# Fitting a helical minibinder to a Tsi6 domain

This site asks a binder to cover hydrophobic side chains on a helical surface while also accommodating the polar and charged groups among them. The target is a Tsi6 domain-containing protein from Gammaproteobacteria, and the design is a 73-residue minibinder.

Target sequence: MSQEALKLAVCERALLLLQAQPNAFIVPIYTSVEAQLHWLIDYFSGKETDMKRLHTLTFGHYAVRELSPRYGELYAGLNAAFYVAEKTREGVKVDVSLLEDFLATRV

Starting binder: QDKFAILNFKSQFRDTIKEMKEKKGGSERFKELAREFKRKLKELKRADEEEAEELEEELVELLDLLEEEVEAA

The predicted pose of the binder on its target:
């Protein structure tokens, strides 16, 4: 699987995990995180081409501060999506086996 | 989760260091917090799942304190 296909799949998995949360609509931070994940999906699918937004993403900061490890799979998913975004803005390849291991994990 | 969370913590720590350097700050308290963060992050790399949960919460607290020092600078 290509670098871009893996990046897209990770962001799509993170969005699914976010949308599966029973109280997602109650916390304003979910709206911001959801929008950022949609943007990343548009970016990695080629619908969005302006990479400047990669430098202004905040959801990685929120993931570790607001969700903490008790959110389990969502915590892991948001951190994986942020890793992908971080490596992309740095111009560095993602670790393919690391992402493949994450995507192989059941929800 | 440990792997991606560790990378995220490292990224945010680098960001706070960069911000403090841009402000030409770096109080003794900031330096102490930074040393503690680095020490806790090394511990997280070796931790089992139960230890990791506790360390991650401590790392969040340290990031909050580091950010407070940056804002005060």
């Amino acid at each position: 699987m290509s670098q871009e296909a893996l990046k897209l799949a990770v962001c799509e998995r993170a969005l699914l995990l976010l949308q599966a949360q029973p109280n997602a609509f109650i916390v304003p931070i979910y709206t911001s995180v959801e929008a950022q994940l949609h943007w990343l999906i548009d970016y990695f699918s080629g619908k969005e081409t302006d990479m400047k937004r990669l430098h202004t993403l905040t959801f990685g900061h929120y993931a570790v501060r607001e969700l903490s490890p008790r959110y389990g799979e969502l915590y892991a998913g948001l951190n994986a999506a942020f890793y992908v975004a971080e490596k992309t803005r740095e111009g560095v390849k993602v670790d393919v086996s690391l992402l493949e291991d994450f995507l192989a994990t059941r929800v | 989760q440990d792997k991606f969370a560790i990378l995220n913590f490292k990224s945010q720590f680098r960001d706070t260091i960069k911000e403090m350097k841009e402000k030409k700050g770096g109080s003794e308290r900031f330096k102490e917090l930074a040393r503690e963060f680095k020490r806790k992050l090394k511990e997280l790399k070796r931790a089992d799942e139960e230890e990791a949960e506790e360390l991650e919460e401590e790392l969040v607290e340290l990031l909050d304190l580091l950010e407070e020092e940056v804002e005060a600078a």

Every structure and every verdict on binding here comes from computation rather than experiment.

At the start, binder helix 1 lies against target residues including Val64, Asn79 and Tyr83, while helix 3 meets target Arg65, Pro69 and Tyr75. Each variant is compared with the parent sequence, meaning the best design so far, and its substitutions are carried forward only where stated.

## Helix 1 near target Tyr83

How does L7H change binding, given that binder Leu7 rests against target Tyr83? It boosts predicted binding, and the variant becomes the parent sequence. His7 leans on the same tyrosine. Its flat, polar ring may suit that neighbour better, though the contacts alone do not explain the gain.

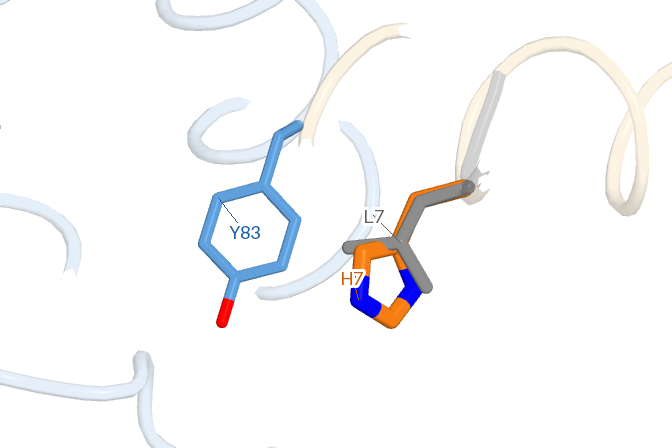
L7H beside target Tyr83, with the old side chain gray, the new one orange and target residues blue. Dashes in these pictures mark polar contacts in a single prediction; the discussion ignores those that don't recur across predictions.

Would F4W/N8G make the complex more or less stable? Binder Phe4 nestles among target Asn79, Ala80, Tyr83, Leu98, Leu99 and Phe102. Binder Asn8 hydrogen-bonds to target Asn79 and the Gly60 backbone, and touches Val64 and Phe82. The complex is predicted to be less stable. Trp4 keeps the pocket contacts and adds target Ala76, but Gly8 loses the hydrogen bonds, and binder Glu56 lets go of target Tyr75. Glycine may also loosen the helix, although neither substitution is tested alone.

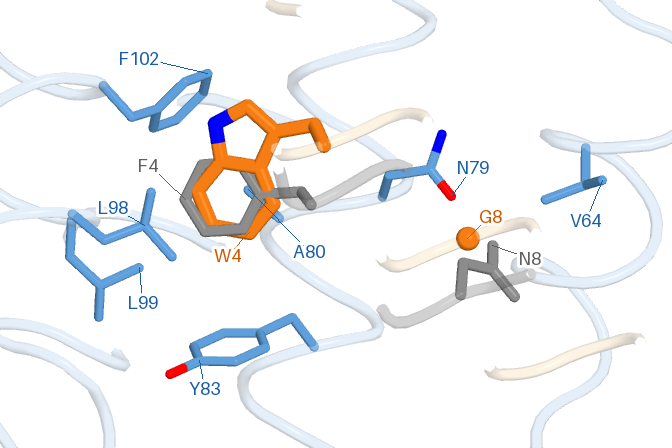
F4W/N8G with target residues including Val64, Asn79, Tyr83 and Phe102.

Does F4V, which takes the binder's phenyl ring out of that pocket, affect binding? It seems to: predicted binding weakens greatly, and the binder cannot be placed reliably on the target. Valine lacks the ring's broad surface and branches at its beta carbon, next to the backbone, which probably suits this helical position poorly.

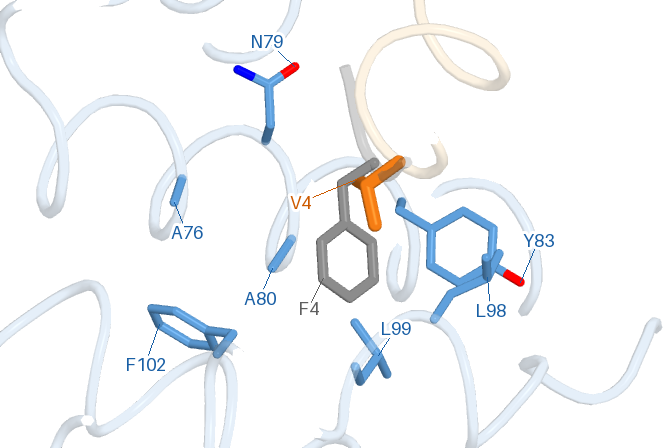
F4V with target residues including Ala80, Tyr83, Leu98 and Phe102.

## The Pro69 edge and the helix 1 face

Does E53Q/E57L reduce binding? On helix 3, binder Glu53 lies against target Pro69, which binder Glu57 only grazes. No, predicted binding holds, and the parent sequence stays. Gln53 keeps the proline contact and Leu57 brushes target Ser68, suggesting that these charges together contribute little in this parent.

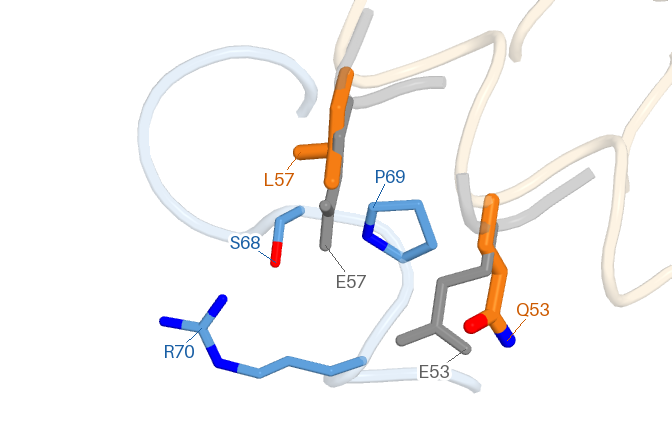
E53Q/E57L near target Ser68, Pro69 and Arg70.

Does F4I hurt or help, with another hydrophobic side chain replacing binder Phe4 in its pocket? It hurts predicted binding badly. Ile4 reaches target Asn79, Ala80 and Leu98 but misses Tyr83, Leu99 and Phe102. Binder Ala5 leaves target Tyr75, and binder Asn8 trades its backbone partner from target Gly60 to Asn79. Shape appears to matter beyond hydrophobicity, and isoleucine shares valine's branching.

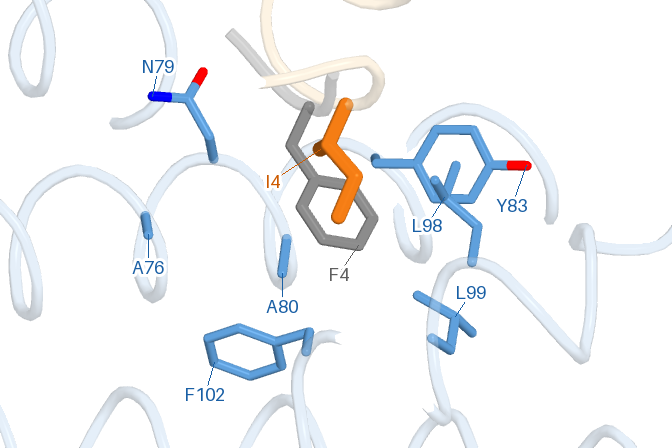
F4I with target residues including Asn79, Ala80, Tyr83 and Leu98.

What does N8L/F9M do to binding? Binder Asn8 hydrogen-bonds to target Gly60 and Asn79, while binder Phe9 covers target Val64. The pair erodes predicted binding. Met9 still meets Val64, and Leu8 contacts target Val64, Asn79, Phe82 and Tyr83. Losing the amide's hydrogen bonds is a plausible cause, despite a new one from binder Asp2 to target Asn79, but methionine may share the blame.

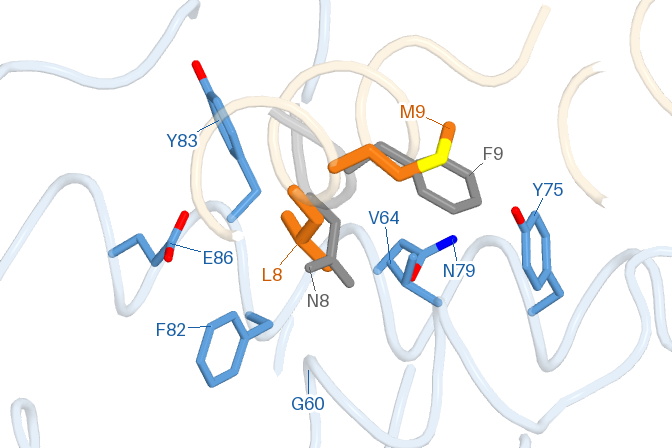
N8L/F9M with target residues including Gly60, Val64, Asn79 and Phe82.

With E53S/L63F, would the complex be more or less stable? Binder Glu53 touches target Pro69, and binder Leu63 lies along target Arg65. Less stable is the prediction. Ser53 hardly reaches the proline, while Phe63 stays against the arginine. Binder Asn8 and Gln12 lose hydrogen bonds to target Gly60 and Arg65 respectively, so a change on helix 3 may be shifting helix 1.

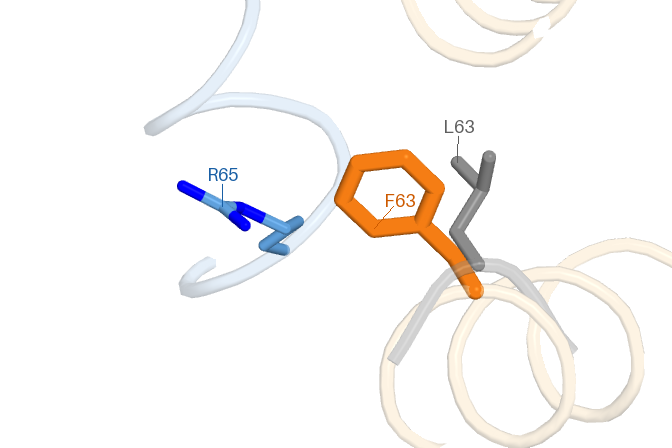
L63F beside target Arg65.

## From the N-terminal loop along helix 1

Does D2M affect binding, when binder Asp2 sits in a loop with no lasting target contact? Apparently so: predicted binding weakens. Met2 finds no regular partner either, so the contacts leave this result unexplained.

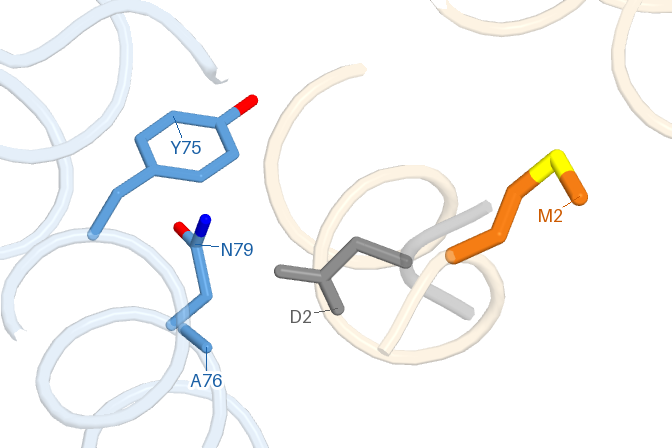
D2M near target Tyr75, Ala76 and Asn79.

Does F4A reduce binding by cutting binder Phe4, the pocket's occupant, down to a methyl group? Yes, it reduces predicted binding. Ala4 touches only target Asn79. The loss is smaller than with valine or isoleucine, perhaps because alanine vacates the pocket but sits comfortably in a helix.

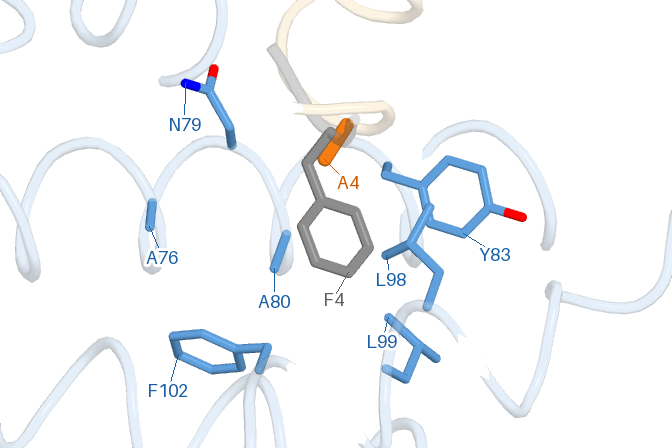
F4A with target residues including Asn79, Tyr83, Leu99 and Phe102.

Is Q12L a help or a hindrance? Binder Gln12 rests on target His61 and hydrogen-bonds to it, to Arg65 and to the Gly60 backbone. The substitution hurts predicted binding. Leu12 contacts target His61 and Val64, but its side chain cannot hydrogen-bond, and binder Asn8 slips from target Gly60 and Val64. A new salt bridge from binder Glu57 to target Arg70 apparently fails to repay these losses.

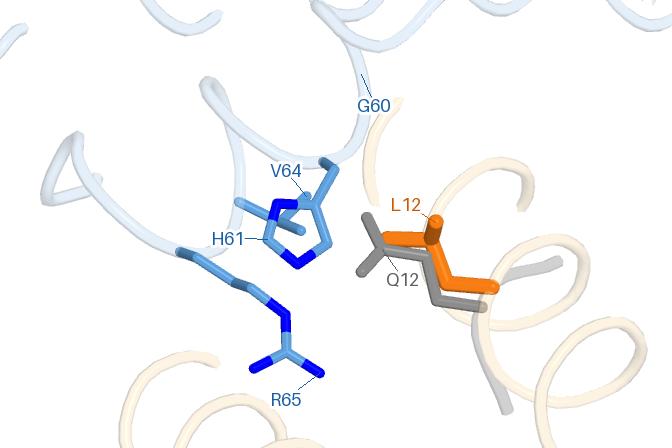
Q12L among target Gly60, His61, Val64 and Arg65.

How does S11Q alter binding, where binder Ser11 hydrogen-bonds to target Glu86? It erodes predicted binding. Gln11 lies against Glu86 without that bond. A long, flexible polar side chain may fit this spot less well than a compact one.

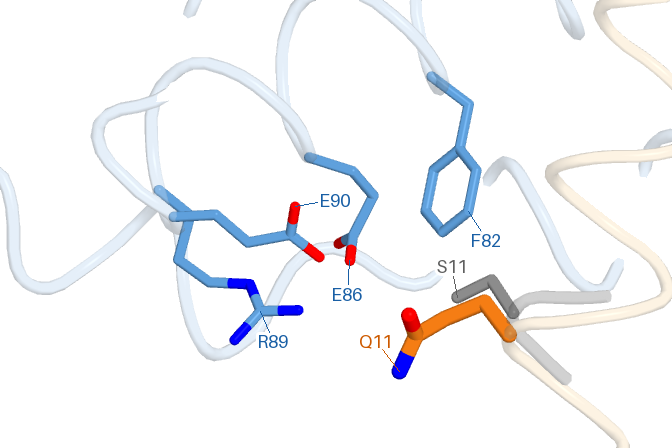
S11Q with target Phe82, Glu86, Arg89 and Glu90.

## Around target Arg65 and Tyr75

If E67P replaced binder Glu67, which forms a salt bridge with target Arg65, would the complex gain or lose stability? It is predicted to lose stability. Pro67 makes no persistent target contact. Proline both removes the charge and lacks the backbone NH that helices use, and either could account for the loss.

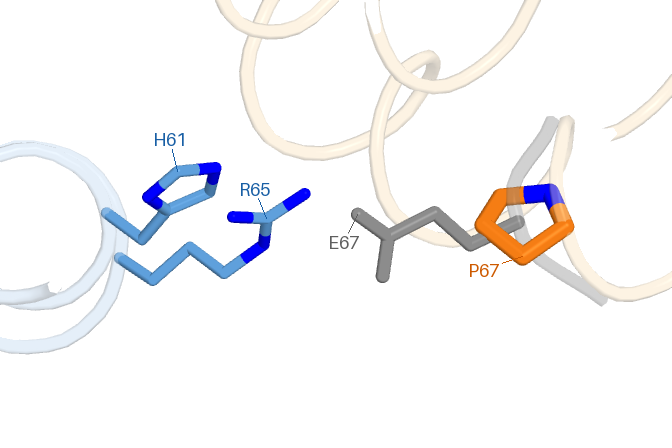
E67P near target His61 and Arg65.

Does D2E/A5D make a difference to binding? Binder Asp2 has no settled partner, whereas binder Ala5 sits against target Tyr75. It seems to: predicted binding weakens sharply, and no trustworthy bound arrangement emerges. Pressing a carboxylate against an aromatic ring would carry a cost in shed water, but that is an inference, and Glu2 may contribute.

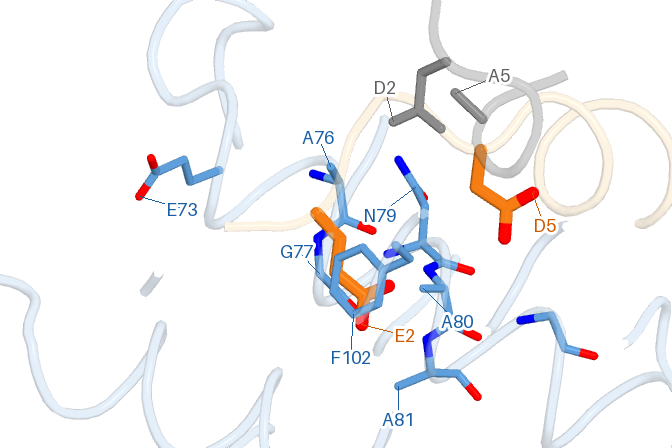
D2E/A5D laid onto the earlier design's pose, with target residues including Glu73, Ala76 and Asn79.

Does E56S reduce binding, given that binder Glu56 both touches and hydrogen-bonds to target Tyr75? No, it greatly increases predicted binding, and E56S joins L7H in the parent sequence. Ser56 settles against target Pro69. Binder Glu53 now hydrogen-bonds to target Ser68 and the Arg70 backbone, and lies along Arg70. The shorter side chain probably lets helix 3 seat better at this edge, to the benefit of its neighbour.

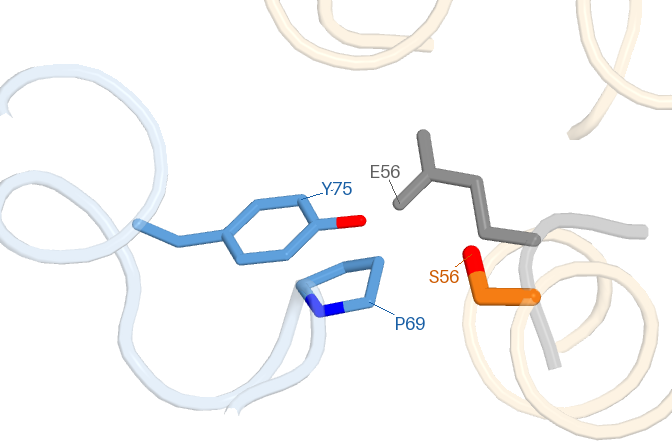
E56S with target Pro69 and Tyr75.

## Along helices 1 and 3

Does T16I hurt or help, at a helix 1 position where binder Thr16 has no sustained target contact? Neither: predicted binding is about the same, and the parent sequence stands. Ile16 also stays clear of the target, which likely explains the indifference.

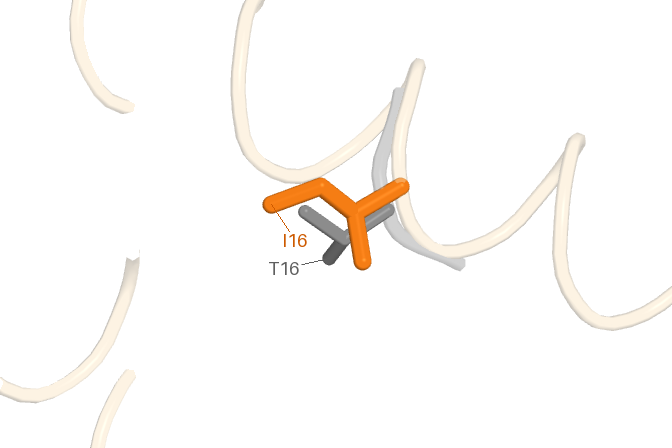
T16I, with no target residue close enough to be drawn.

What is the effect of Q1P/S11V on binding? Binder Gln1 has no stable contact in this parent, and binder Ser11 hydrogen-bonds to target Glu86. The pair boosts predicted binding, and both substitutions enter the parent sequence. Pro1 remains unengaged, while binder Val11 and His7 now each press against target Phe82 and Glu86. Compact hydrophobic packing may outweigh the lost hydrogen bond, though valine's share cannot be separated from proline's.

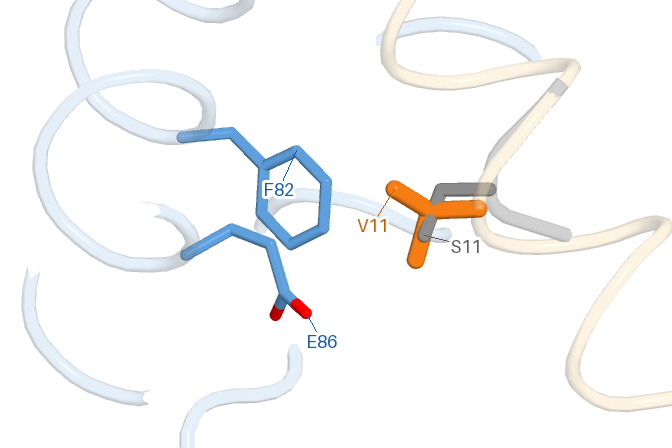
S11V beside target Phe82 and Glu86.

Would D64E, lengthening the binder aspartate that forms a salt bridge with target Arg65, leave the complex more or less stable? It is predicted to be about equally stable, so the parent sequence is kept. Glu64 only skims the arginine. Binder Glu67 also pairs with Arg65 and may make this bridge dispensable.

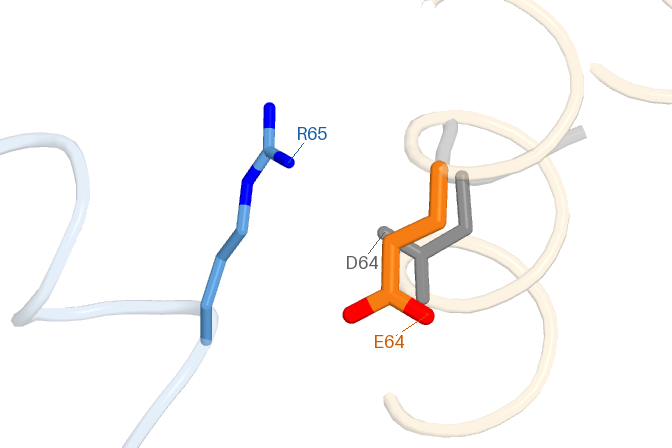
D64E beside target Arg65.

Does F4E/H7R affect binding? Binder Phe4 fills the pocket, and binder His7 contacts target Phe82, Tyr83 and Glu86. It seems to: predicted binding is far weaker, with no dependable placement of the binder. A charge in the largely hydrophobic pocket is the likely problem, although Arg7 is not tested separately.

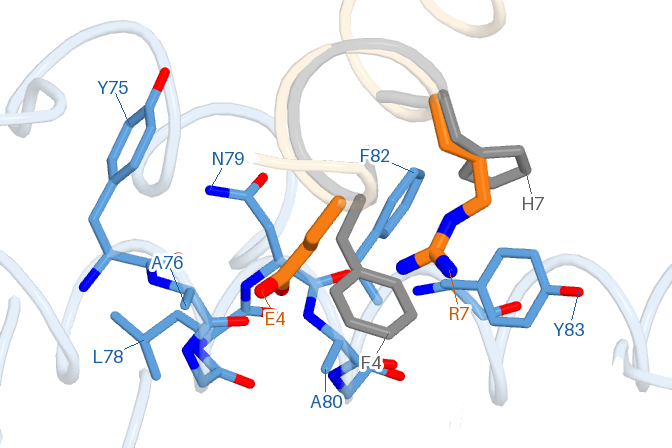
F4E/H7R laid onto the earlier design's pose, with target residues including Asn79, Ala80, Phe82 and Tyr83.

## The whole interface

The best design carries Q1P/L7H/S11V/E56S. It is predicted to bind far better than the starting binder, and its interface is modelled with confidence.

Final binder: PDKFAIHNFKVQFRDTIKEMKEKKGGSERFKELAREFKRKLKELKRADEEEAEELSEELVELLDLLEEEVEAA

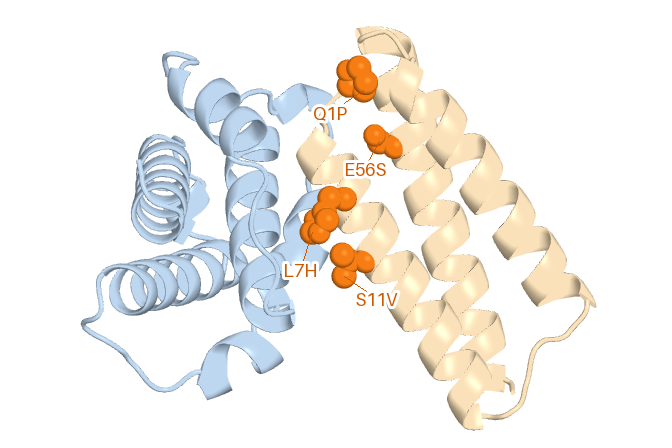
The final complex, with the target pale blue, the binder pale orange and side chains that differ from the start as orange spheres.

On binder helix 1, the predictions favor phenylalanine at position 4, in the pocket lined by target Tyr83, Leu98, Leu99 and Phe102. They favor histidine over leucine at 7, and hydrogen-bonding amides at 8 and 12, facing target Gly60, His61, Arg65 and Asn79. Alanine at 5 and a compact valine at 11, alongside proline at 1, also fare well, though the evidence for these and for position 8 comes from paired substitutions.

On helix 3, they favor a small serine at 56, with binder Glu53 reaching target Ser68 and Arg70, and binder Glu67 paired with target Arg65. Binder positions 16 and 64 tolerate the replacements tried.

The predictions argue against beta-branched, tiny or charged residues at position 4, leucine in place of the interface amides, glutamine at 11, methionine at 2, proline at 67 and, more tentatively, an acid at 5 against target Tyr75.